The target was a protein from the fungal group Sordariomyceta, annotated as peptide-N4-(N-acetyl-beta-glucosaminyl)asparagine amidase A; the sequence used may represent only one domain.

Target sequence: MPHRLPDPASLVAGVSSSPAFSLKMGSSPVMSDVSQALEIARESPAGASDPTVSKILDQAIASIWNKIQAQPDDYVMTRDEFSVFNYFQHRFNGDKTAVAARARYWNSTKA

The site was a largely helical surface comprising Arg42 and residues between Arg79 and Lys110. All structures and effects on binding were computed, and none was measured.

The starting minibinder had 90 residues and no reliably predicted binding pose: MREKIKFTRKQLKAAIKLLREKSDDEKKDIADDLLFYLEDLIAESGGDDDDDDNEEFELIIDMVNDMLENLEDENPEDYEEIIAEIKKAS

The predicted pose of the binder on its target:
Amino acid sequence: MPHRLPDPASLVAGVSSSPAFSLKMGSSPVMSDVSQALEIARESPAGASDPTVSKILDQAIASIWNKIQAQPDDYVMTRDEFSVFNYFQHRFNGDKTAVAARARYWNSTKA
Amino acid sequence: MREKIKFTRKQLKAAIKLLREKSDDEKKDIADDLLFYLEDLIAESGGDDDDDDNEEFELIIDMVNDMLENLEDENPEDYEEIIAEIKKAS
């Protein structure tokens, strides 16, 4: 039971699209640091490639995605989380859970 | 329900920019987020086929139509101005 190898043909492999639920869940970065990192990354490719900036953003998106997946019908992103999520749009390319999460954010801003 | 507008990519971009200009600070921030999101989608798609990211483009179209509908209720003159300008953008 310990290491049921993730064979490509294993149908249960789809049960956890990632074998590590705790992937990059070490510490949630402070949102002011995240917003600063995002601004640097949007300014230039050099900023986006900075190891500190990319680490902060990778931790942020992993944290946001874990929150969404924990409550895929209910979690509403904040404005700042929405901005980070959009920066990483290519990772979620048509994912129905991601689309629904964006729609829930939008609905939260309408009222 | 108002008629939903089916924007071209250029019209959608213009609509978001105009909504940004006509909106209060809160809605300006939302429009900025949508603009960044749209520009990334266009760059990823190469600007050719709208279908590559249909769901994402359709979501943005729905968001823009919602903003326009609210604007129409609040300030019909600004709404009509945006509609007229969008037609020029195509």
């Amino acid at each position: 039971m310990p290491h049921r190898l993730p064979d490509p043909a294993s149908l249960v492999a789809g049960v956890s699209s990632s074998p590590a639920f705790s992937l990059k869940m070490g510490s949630s970065p402070v949102m002011s640091d995240v917003s600063q990192a995002l601004e640097i990354a949007r300014e230039s490719p050099a900023g986006a490639s900075d190891p500190t900036v990319s680490k902060i953003l990778d931790q942020a998106i992993a944290s946001i995605w874990n929150k969404i997946q924990a409550q895929p019908d209910d979690y509403v992103m904040t404005r700042d989380e929405f901005s980070v999520f959009n920066y990483f749009q290519h990772r979620f390319n048509g994912d129905k859970t991601a689309v629904a999460a964006r729609a829930r954010y939008w609905n939260s801003t309408k009222a | 329900m108002r008629e939903k507008i089916k924007f071209t990519r250029k019209q959608l971009k213009a609509a978001i920019k105009l909504l940004r200009e006509k909106s209060d600070d809160e809605k300006k921030d939302i429009a900025d987020d949508l603009l960044f999101y749209l520009e990334d989608l266009i760059a990823e798609s190469g600007g050719d086929d709208d279908d590559d990211d249909n769901e994402e483009f359709e979501l943005i179209i729905d968001m823009v139509n919602d903003m326009l509908e609210n604007l129409e209720d609040e300030n019909p003159e600004d709404y009509e101005e945006i509609i007229a300008e969008i037609k020029k953008a195509s």

Each trial mutated the reference, meaning the best design up to that point. Mutated residues belong to the binder, and their contact partners to the target.

Trial 1 introduced Leu41→Phe and Glu44→Asp in helix 2 and Glu56→Leu in helix 3, none of which had assignable contacts. The predicted outcome was a decline in binding. The variant also lacked a reliable pose, leaving no structural explanation, and was discarded.

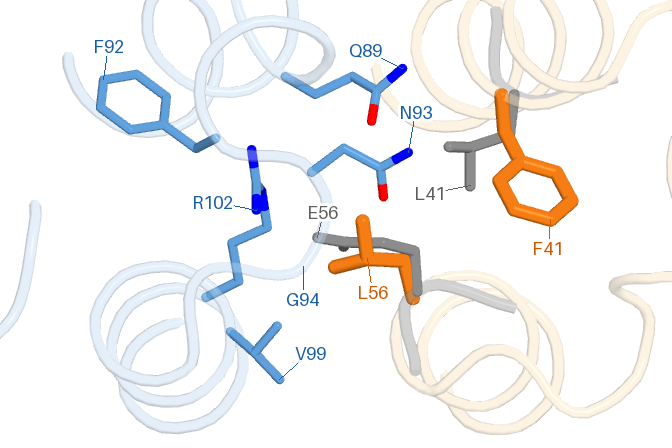
Glu56→Leu and Leu41→Phe near target Gln89, Asn93 and Arg102, with old side chains gray, new ones orange and target residues blue. Dashes in these pictures mark polar contacts in a single prediction; the description keeps to bonds found in a majority of the models.

Trial 2 combined Glu44→Ala and Ile60→Leu, in helices 2 and 3, again without known contacts. Carrying these, the binder was predicted to bind far better, and it became the reference. It now adopted a defined pose, although neither new residue touched the target consistently. Alanine may have helped by stabilizing the helix or removing a charge, but the two mutations were not separated.

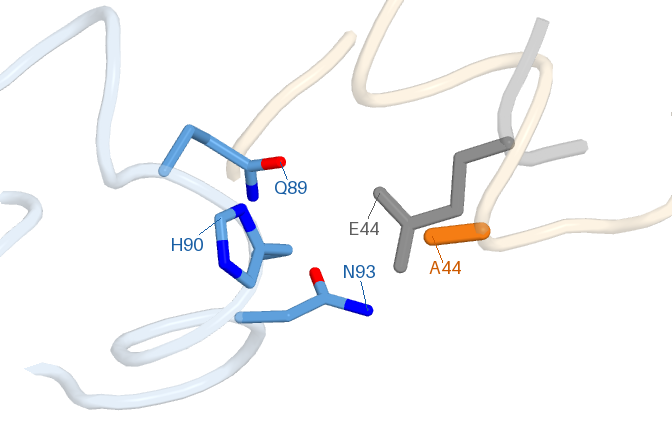
Glu44→Ala with target Gln89, His90 and Asn93.

Trial 3 made Asp29→Leu, Asn54→Asp, Glu55→Asp and Asp66→Glu. Asp29 had formed a salt bridge and backbone hydrogen bond with Arg79, the loop residue Asn54 had grazed Asn93, and Glu55 had rested on Val99. Asp66 had hydrogen-bonded to Trp106 and paired with Lys110. Bearing these substitutions, the binder was modelled as binding far less strongly and was rejected. No dependable pose remained, possibly because charge pairs at both ends of the site were disturbed.

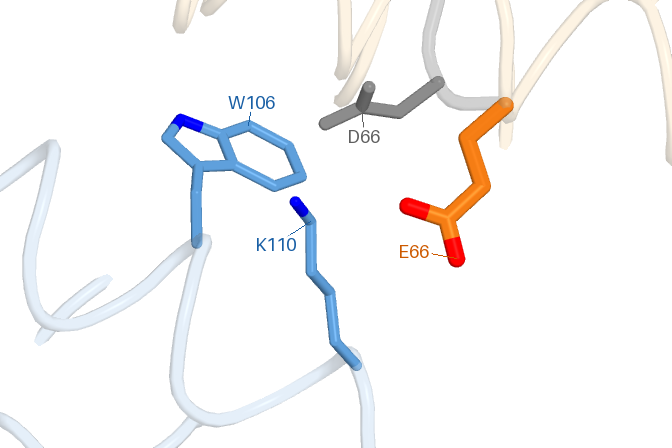
Asp66→Glu with target Trp106 and Lys110.

Trial 4 tested Asp32→Glu, Asp40→Gly and Glu56→Asp. Asp32 had made no stable contact, Asp40 had lain against His90, and Glu56 had touched Val99 and paired with Arg102. The variant's predicted affinity came out far ahead, making it the reference. Glu32 brushed Arg42, Gly40 lightly touched Gln89, His90 and Asn93, and Asp56 kept its predecessor's partners. Smaller residues at 40 and 56 may have allowed a closer fit, though the contacts did not clearly explain so large a gain.

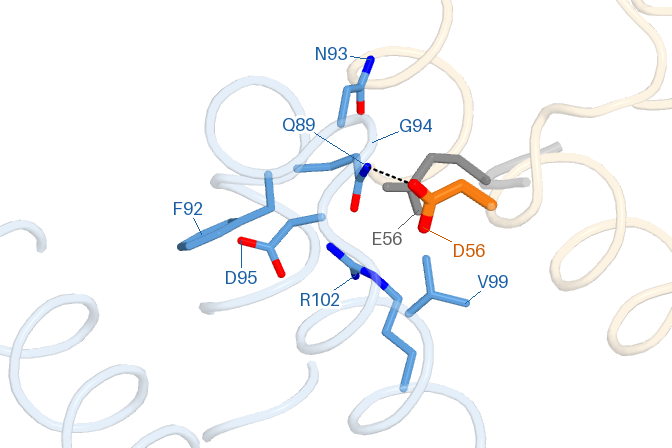
Glu56→Asp with target Gln89, Gly94, Val99 and Arg102.

Trial 5 made Glu55→Arg and Met63→Gln in helix 3. Glu55 had contacted Val99, while Met63 had packed against Phe82, Arg102 and Trp106. With these mutations, the binder was expected to bind far less tightly, and the reference stood. Arg55 lay near the similarly charged Lys96, and Gln63 retained only Trp106. Repulsion and poorer nonpolar packing probably outweighed a new hydrogen bond from binder Asp56 to the Gly94 backbone.

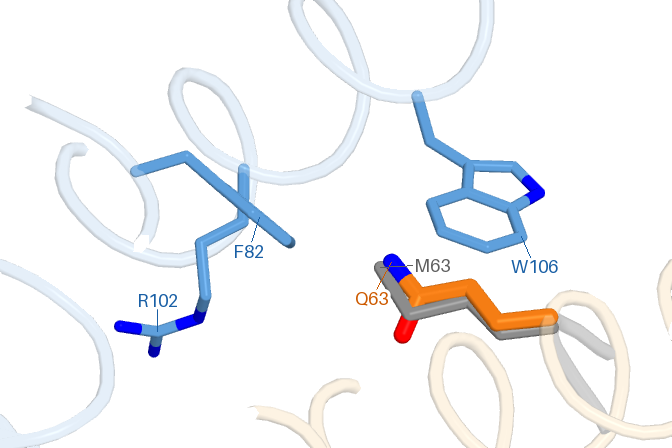
Met63→Gln with target Phe82, Arg102 and Trp106.

Trial 6 paired Asp33→Tyr with Met63→Tyr. Asp33, in helix 2, had bridged Arg42 and Arg79 and hydrogen-bonded to Ser83; Met63 had occupied the patch between Phe82 and Trp106. The computed result was a steep decline, and both were dropped. The pose became uncertain. Tyrosine could not supply the charge at 33 and may have been too rigid and bulky at 63.

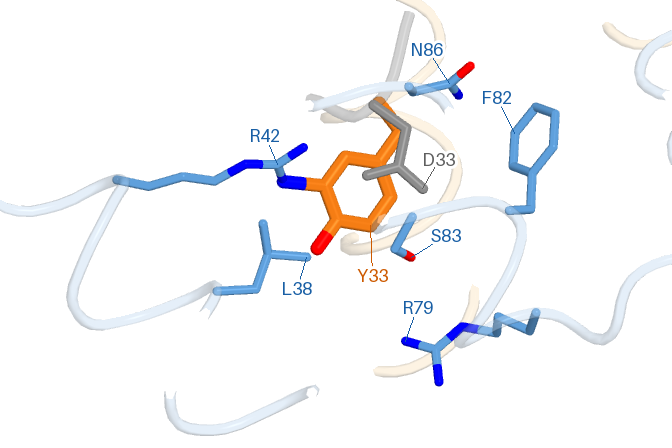
Asp33→Tyr with target Arg42, Arg79 and Ser83.

Trial 7 introduced Lys13→Arg and Lys17→Glu in helix 1, which made no steady contacts there, together with Phe36→Tyr and Leu41→Ile. Phe36 had packed on Arg42 and Tyr87, and Leu41 had touched Gln89 and made a backbone hydrogen bond to Asn93. Carrying all four, the binder was predicted to bind better and replaced the reference. Tyr36 preserved the ring's packing, and Ile41 kept only Gln89. Residues 13 and 17 stayed uninvolved, and binder Asp56 left Val99. These contacts did not account for the improvement.

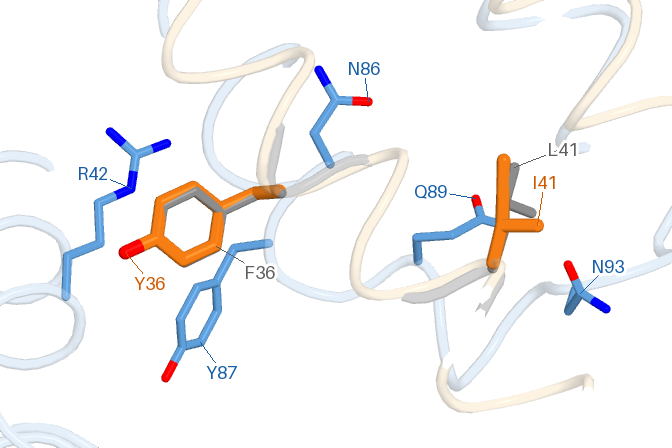
Phe36→Tyr and Leu41→Ile with target Arg42, Tyr87, Gln89 and Asn93.

Trial 8 combined Leu34→Thr and Glu55→Asp, at residues that had packed on Phe82 and Val99, respectively. Bearing this pair, the binder was predicted to bind far less strongly and was not kept. Asp55 retained Val99 and gained a salt bridge to Lys96, but Thr34 lost Phe82 and binder Met63 lost Arg102. Both new residues favor helices less than those they replaced, so the binder's own structure may have suffered.

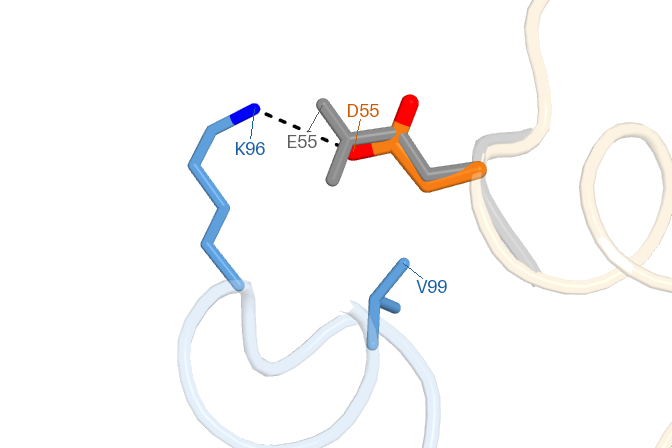
Glu55→Asp with target Lys96 and Val99.

Trial 9 tested Asp33→Ser, Asp56→Lys and Asp66→Glu. Asp33 had engaged Arg42, Arg79 and Ser83, Asp56 had hydrogen-bonded to Gln89 and the Gly94 backbone, and Asp66 had held Trp106 and Lys110. The computed affinity came out far behind the reference, which was retained. No reliable pose was found. Removing one negative charge and reversing another probably suited this basic surface poorly.

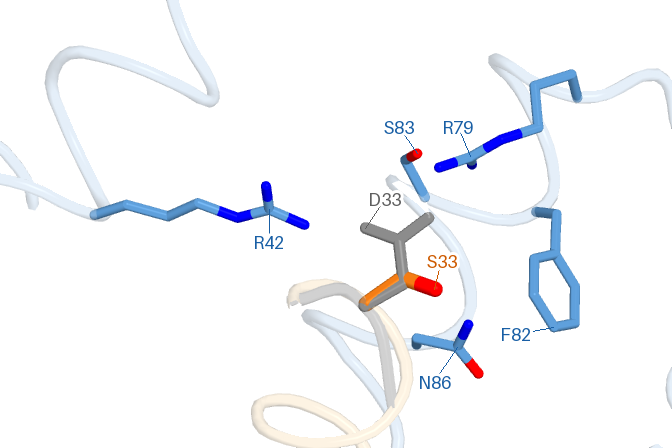
Asp33→Ser, overlaid on the earlier design's pose, with target Arg42, Arg79 and Ser83.

Trial 10 made Asp33→Tyr, Leu59→Met and Asp66→Phe. The aspartates had paired with Arg42 and Arg79 and with Lys110, respectively, while Leu59 had packed on Arg102 and Ala103. With these mutations, far weaker binding was expected, and none was adopted. The pose was again unresolved, plausibly because neutral rings could not replace the salt bridges. The effect of Met59 could not be distinguished.

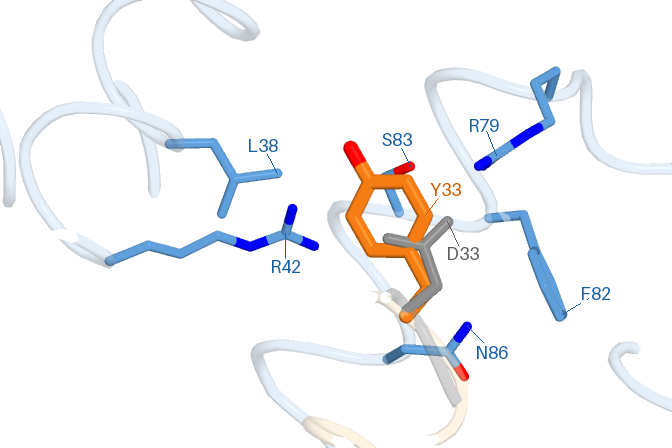
Asp33→Tyr, overlaid on the earlier design's pose, with target Arg42, Arg79 and Ser83.

Trial 11 introduced Asp29→Phe, Ile30→Ser and Glu55→Gln. Asp29 had made a backbone hydrogen bond to Arg79, Ile30 had packed on Trp106, and Glu55 on Val99. The predicted outcome was a decline, leaving the reference in place. Gln55 kept Val99, but Phe29 only skimmed Arg79 and Phe82, Ser30 merely grazed Arg79, and binder Leu34 lost Phe82. Looser packing against the target's aromatic residues was a likely cause.

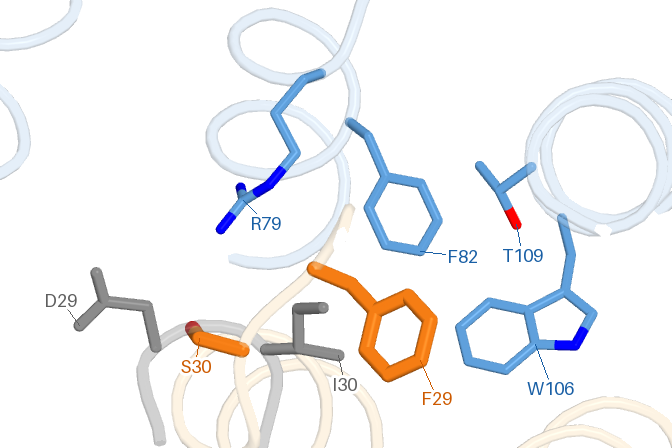
Asp29→Phe and Ile30→Ser, with the old binder overlaid on the new pose, near target Arg79, Phe82 and Trp106.

Trial 12 combined Asp33→Val and Met63→Tyr, replacing the partner of Arg42, Arg79 and Ser83 and the side chain lying on Phe82, Arg102 and Trp106. Carrying both, the binder was predicted to bind far worse and was discarded. Its pose was undefined. Like tyrosine and serine, valine lacked the charge that position 33 appeared to need, although Tyr63 could also have been responsible.

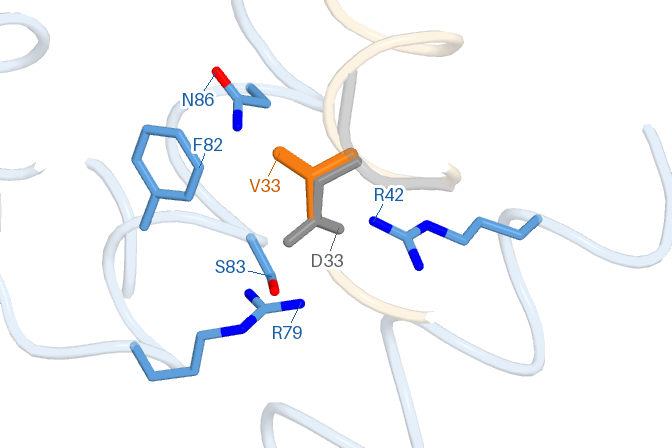
Asp33→Val, overlaid on the earlier design's pose, with target Arg42, Arg79 and Ser83.

Trial 13 tested Tyr37→Gln and Met67→Leu. Tyr37 had packed against Asn86, Gln89 and Arg102, and Met67 against Trp106. Bearing these substitutions, the binder was modelled as binding more strongly and became the reference. Both preserved their packing, and Gln37 added hydrogen bonds to Asn86 and Arg102, suggesting that an amide suited this polar patch better than a ring. Binder Asp33, Asp56 and Leu59 gained contact with Asn86, Asn93 and Val99, respectively, while Leu34 lost Phe82.

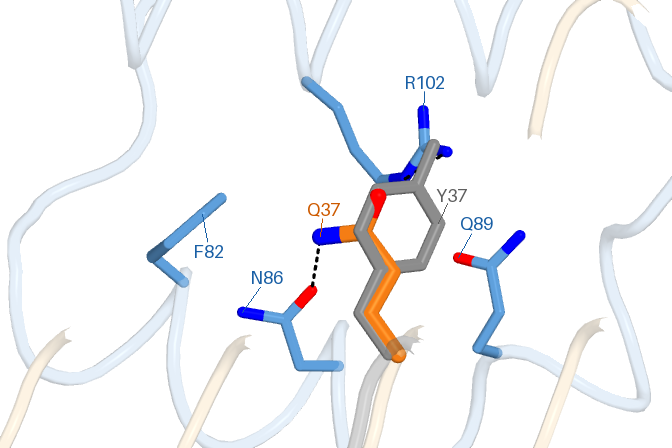
Tyr37→Gln with target Asn86, Gln89 and Arg102.

Trial 14 made Thr8→Ser, Asp29→Glu, Gln37→Tyr and Ile41→Leu. Thr8, in a loop, had no stable partner; Asp29 had hydrogen-bonded to Arg79, Gln37 to Asn86 and Arg102, and Ile41 had touched Gln89. The predicted affinity came out behind, and the reference was kept. Glu29 paired with Arg42 instead, and Leu41 regained the backbone bond to Asn93. Tyr37 packed without hydrogen bonding, however, and binder Asp56 lost Gln89 and Asn93 while regaining Val99. The thinner polar network probably outweighed the gains.

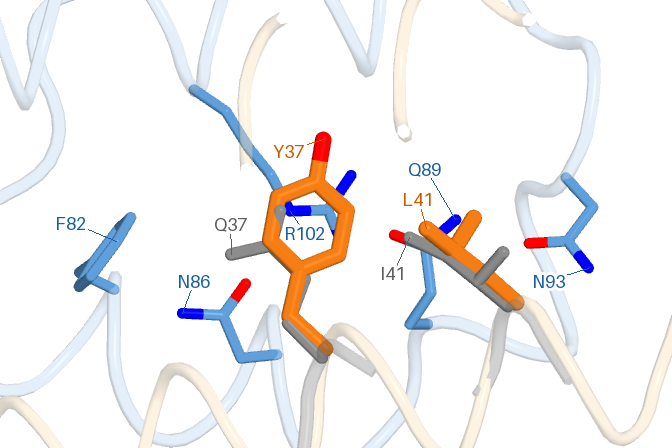
Gln37→Tyr and Ile41→Leu with target Asn86, Gln89, Asn93 and Arg102.

Trial 15 paired Gln37→Tyr, at the residue bonded to Asn86 and Arg102, with Leu38→His, at one with no steady contact. With these, the binder was expected to bind less tightly and was rejected. Tyr37 again made no hydrogen bonds, His38 remained uninvolved, and binder Asp56 lost its salt bridge to Arg102. This supported a role for Gln37, although His38 might also have disturbed the fold.

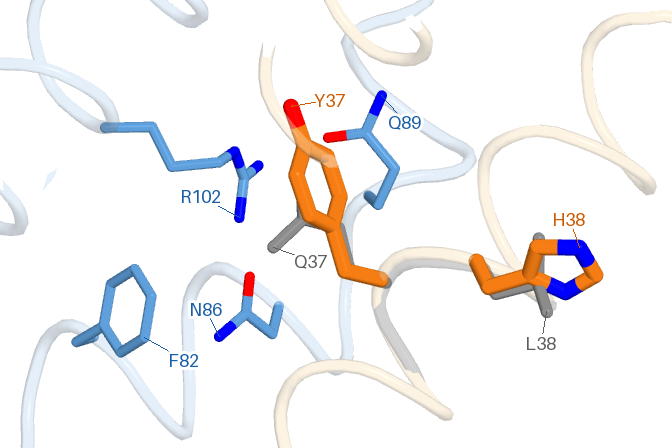
Gln37→Tyr and Leu38→His with target Asn86, Gln89 and Arg102.

Trial 16 introduced Asp50→Pro in a loop and Ile82→Val in helix 4; neither original residue had touched the target consistently. The predicted outcome was essentially no change, so the reference stood. The new residues also stayed off the interface, which probably explained the tolerance. Binder Gly40 gained a backbone hydrogen bond to Asn93 as Asp56 lost contact with it.

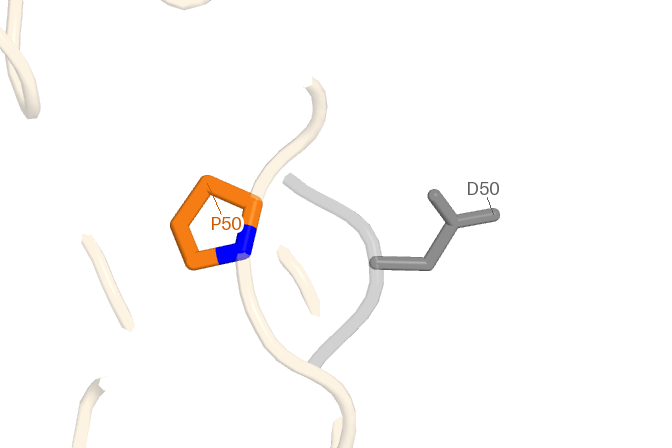
Asp50→Pro, with no target residue close enough to be drawn.

Trial 17 tested Ile30→Thr, Tyr36→Trp, Ala44→His and Glu55→Met. Ile30 had touched Trp106, and Ala44 had touched Asn93. Tyr36 had packed on Arg42 and Tyr87 and hydrogen-bonded to the Arg42 backbone, while Glu55 had contacted Val99 and paired with Lys96. Carrying these mutations, the binder was predicted to bind about as well as the reference, which was retained. All four kept their packing, and Met55 spread across Gly94, Asp95 and Lys96. This extra contact, with binder Leu34 returning to Phe82, may have offset the lost hydrogen bond and salt bridge.

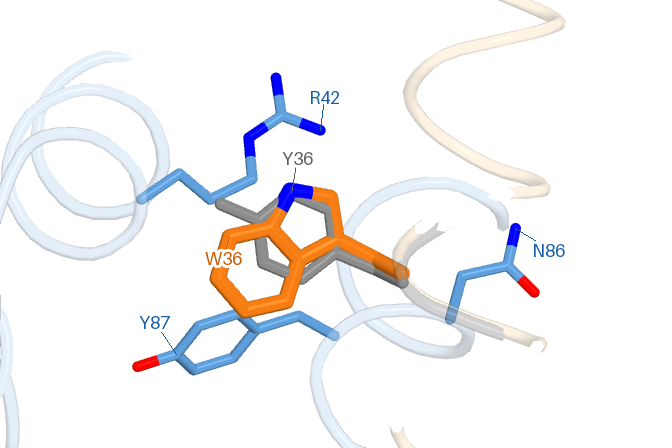
Tyr36→Trp with target Arg42, Asn86 and Tyr87.

Trial 18 combined Ile41→Tyr, Glu55→Met, Met63→Tyr and Asp66→Asn. Ile41 had contacted Gln89; Glu55, Lys96 and Val99; Met63, Phe82, Arg102 and Trp106; and Asp66, Trp106 and Lys110. Bearing these substitutions, the binder was predicted to bind far less strongly and was dropped. No dependable pose remained. Since Met55 had been tolerated earlier, the added rings or the lost charge at 66 seemed likelier causes.

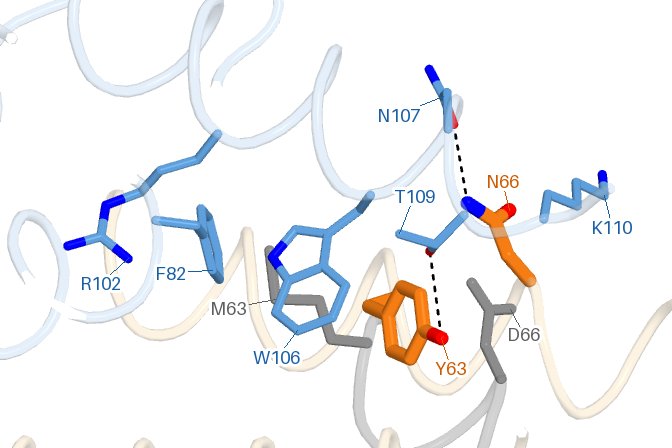
Met63→Tyr and Asp66→Asn with target Phe82, Arg102, Trp106 and Lys110.

The best design was that of trial 13, which accumulated the mutations of trials 2, 4, 7 and 13. It had a confidently modelled interface and was predicted to bind far better than the start.

Final sequence: MREKIKFTRKQLRAAIELLREKSDDEKKDIAEDLLYQLEGIIAASGGDDDDDDNEDFELLIDMVNDLLENLEDENPEDYEEIIAEIKKAS

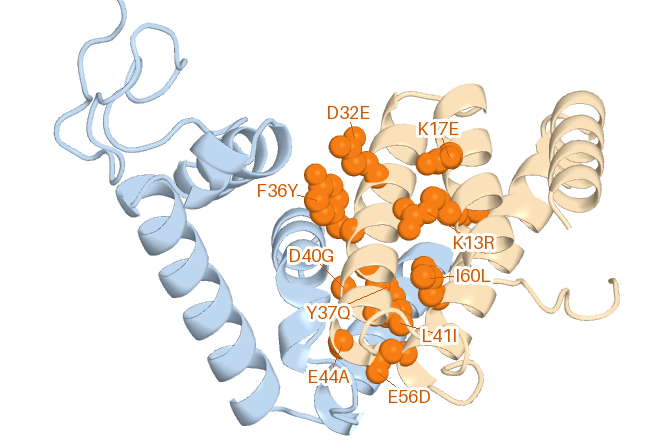
The final complex, with the target pale blue, the binder pale orange and side chains differing from the start as orange spheres.

Overall, the predictions favored a binder whose helices 2 and 3 presented short acidic side chains to this basic site: Asp33 to Arg42, Arg79 and Ser83; Asp56 to Arg102, Gln89 and Gly94; and Asp66 to Trp106 and Lys110. Glutamine was preferred to tyrosine at 37, apparently for its hydrogen bonds to Asn86 and Arg102. Nonpolar Ile30, Leu59, Met63 and Leu67 covered the surface formed by the target's Phe82, Val99, Ala103 and Trp106, and an aromatic residue at 36 lay against Arg42 and Tyr87. Small residues at 40 and 44 accompanied the largest gains, though histidine was later tolerated at 44, as was methionine at 55.

The predictions disfavored replacing Asp33 or Asp66, even with glutamate at 66, as well as positive charge at 55 or 56, tyrosine or glutamine at 63, and small polar substitutions such as Ser30 and Thr34. Because every trial changed several residues, these preferences were inferences from combinations.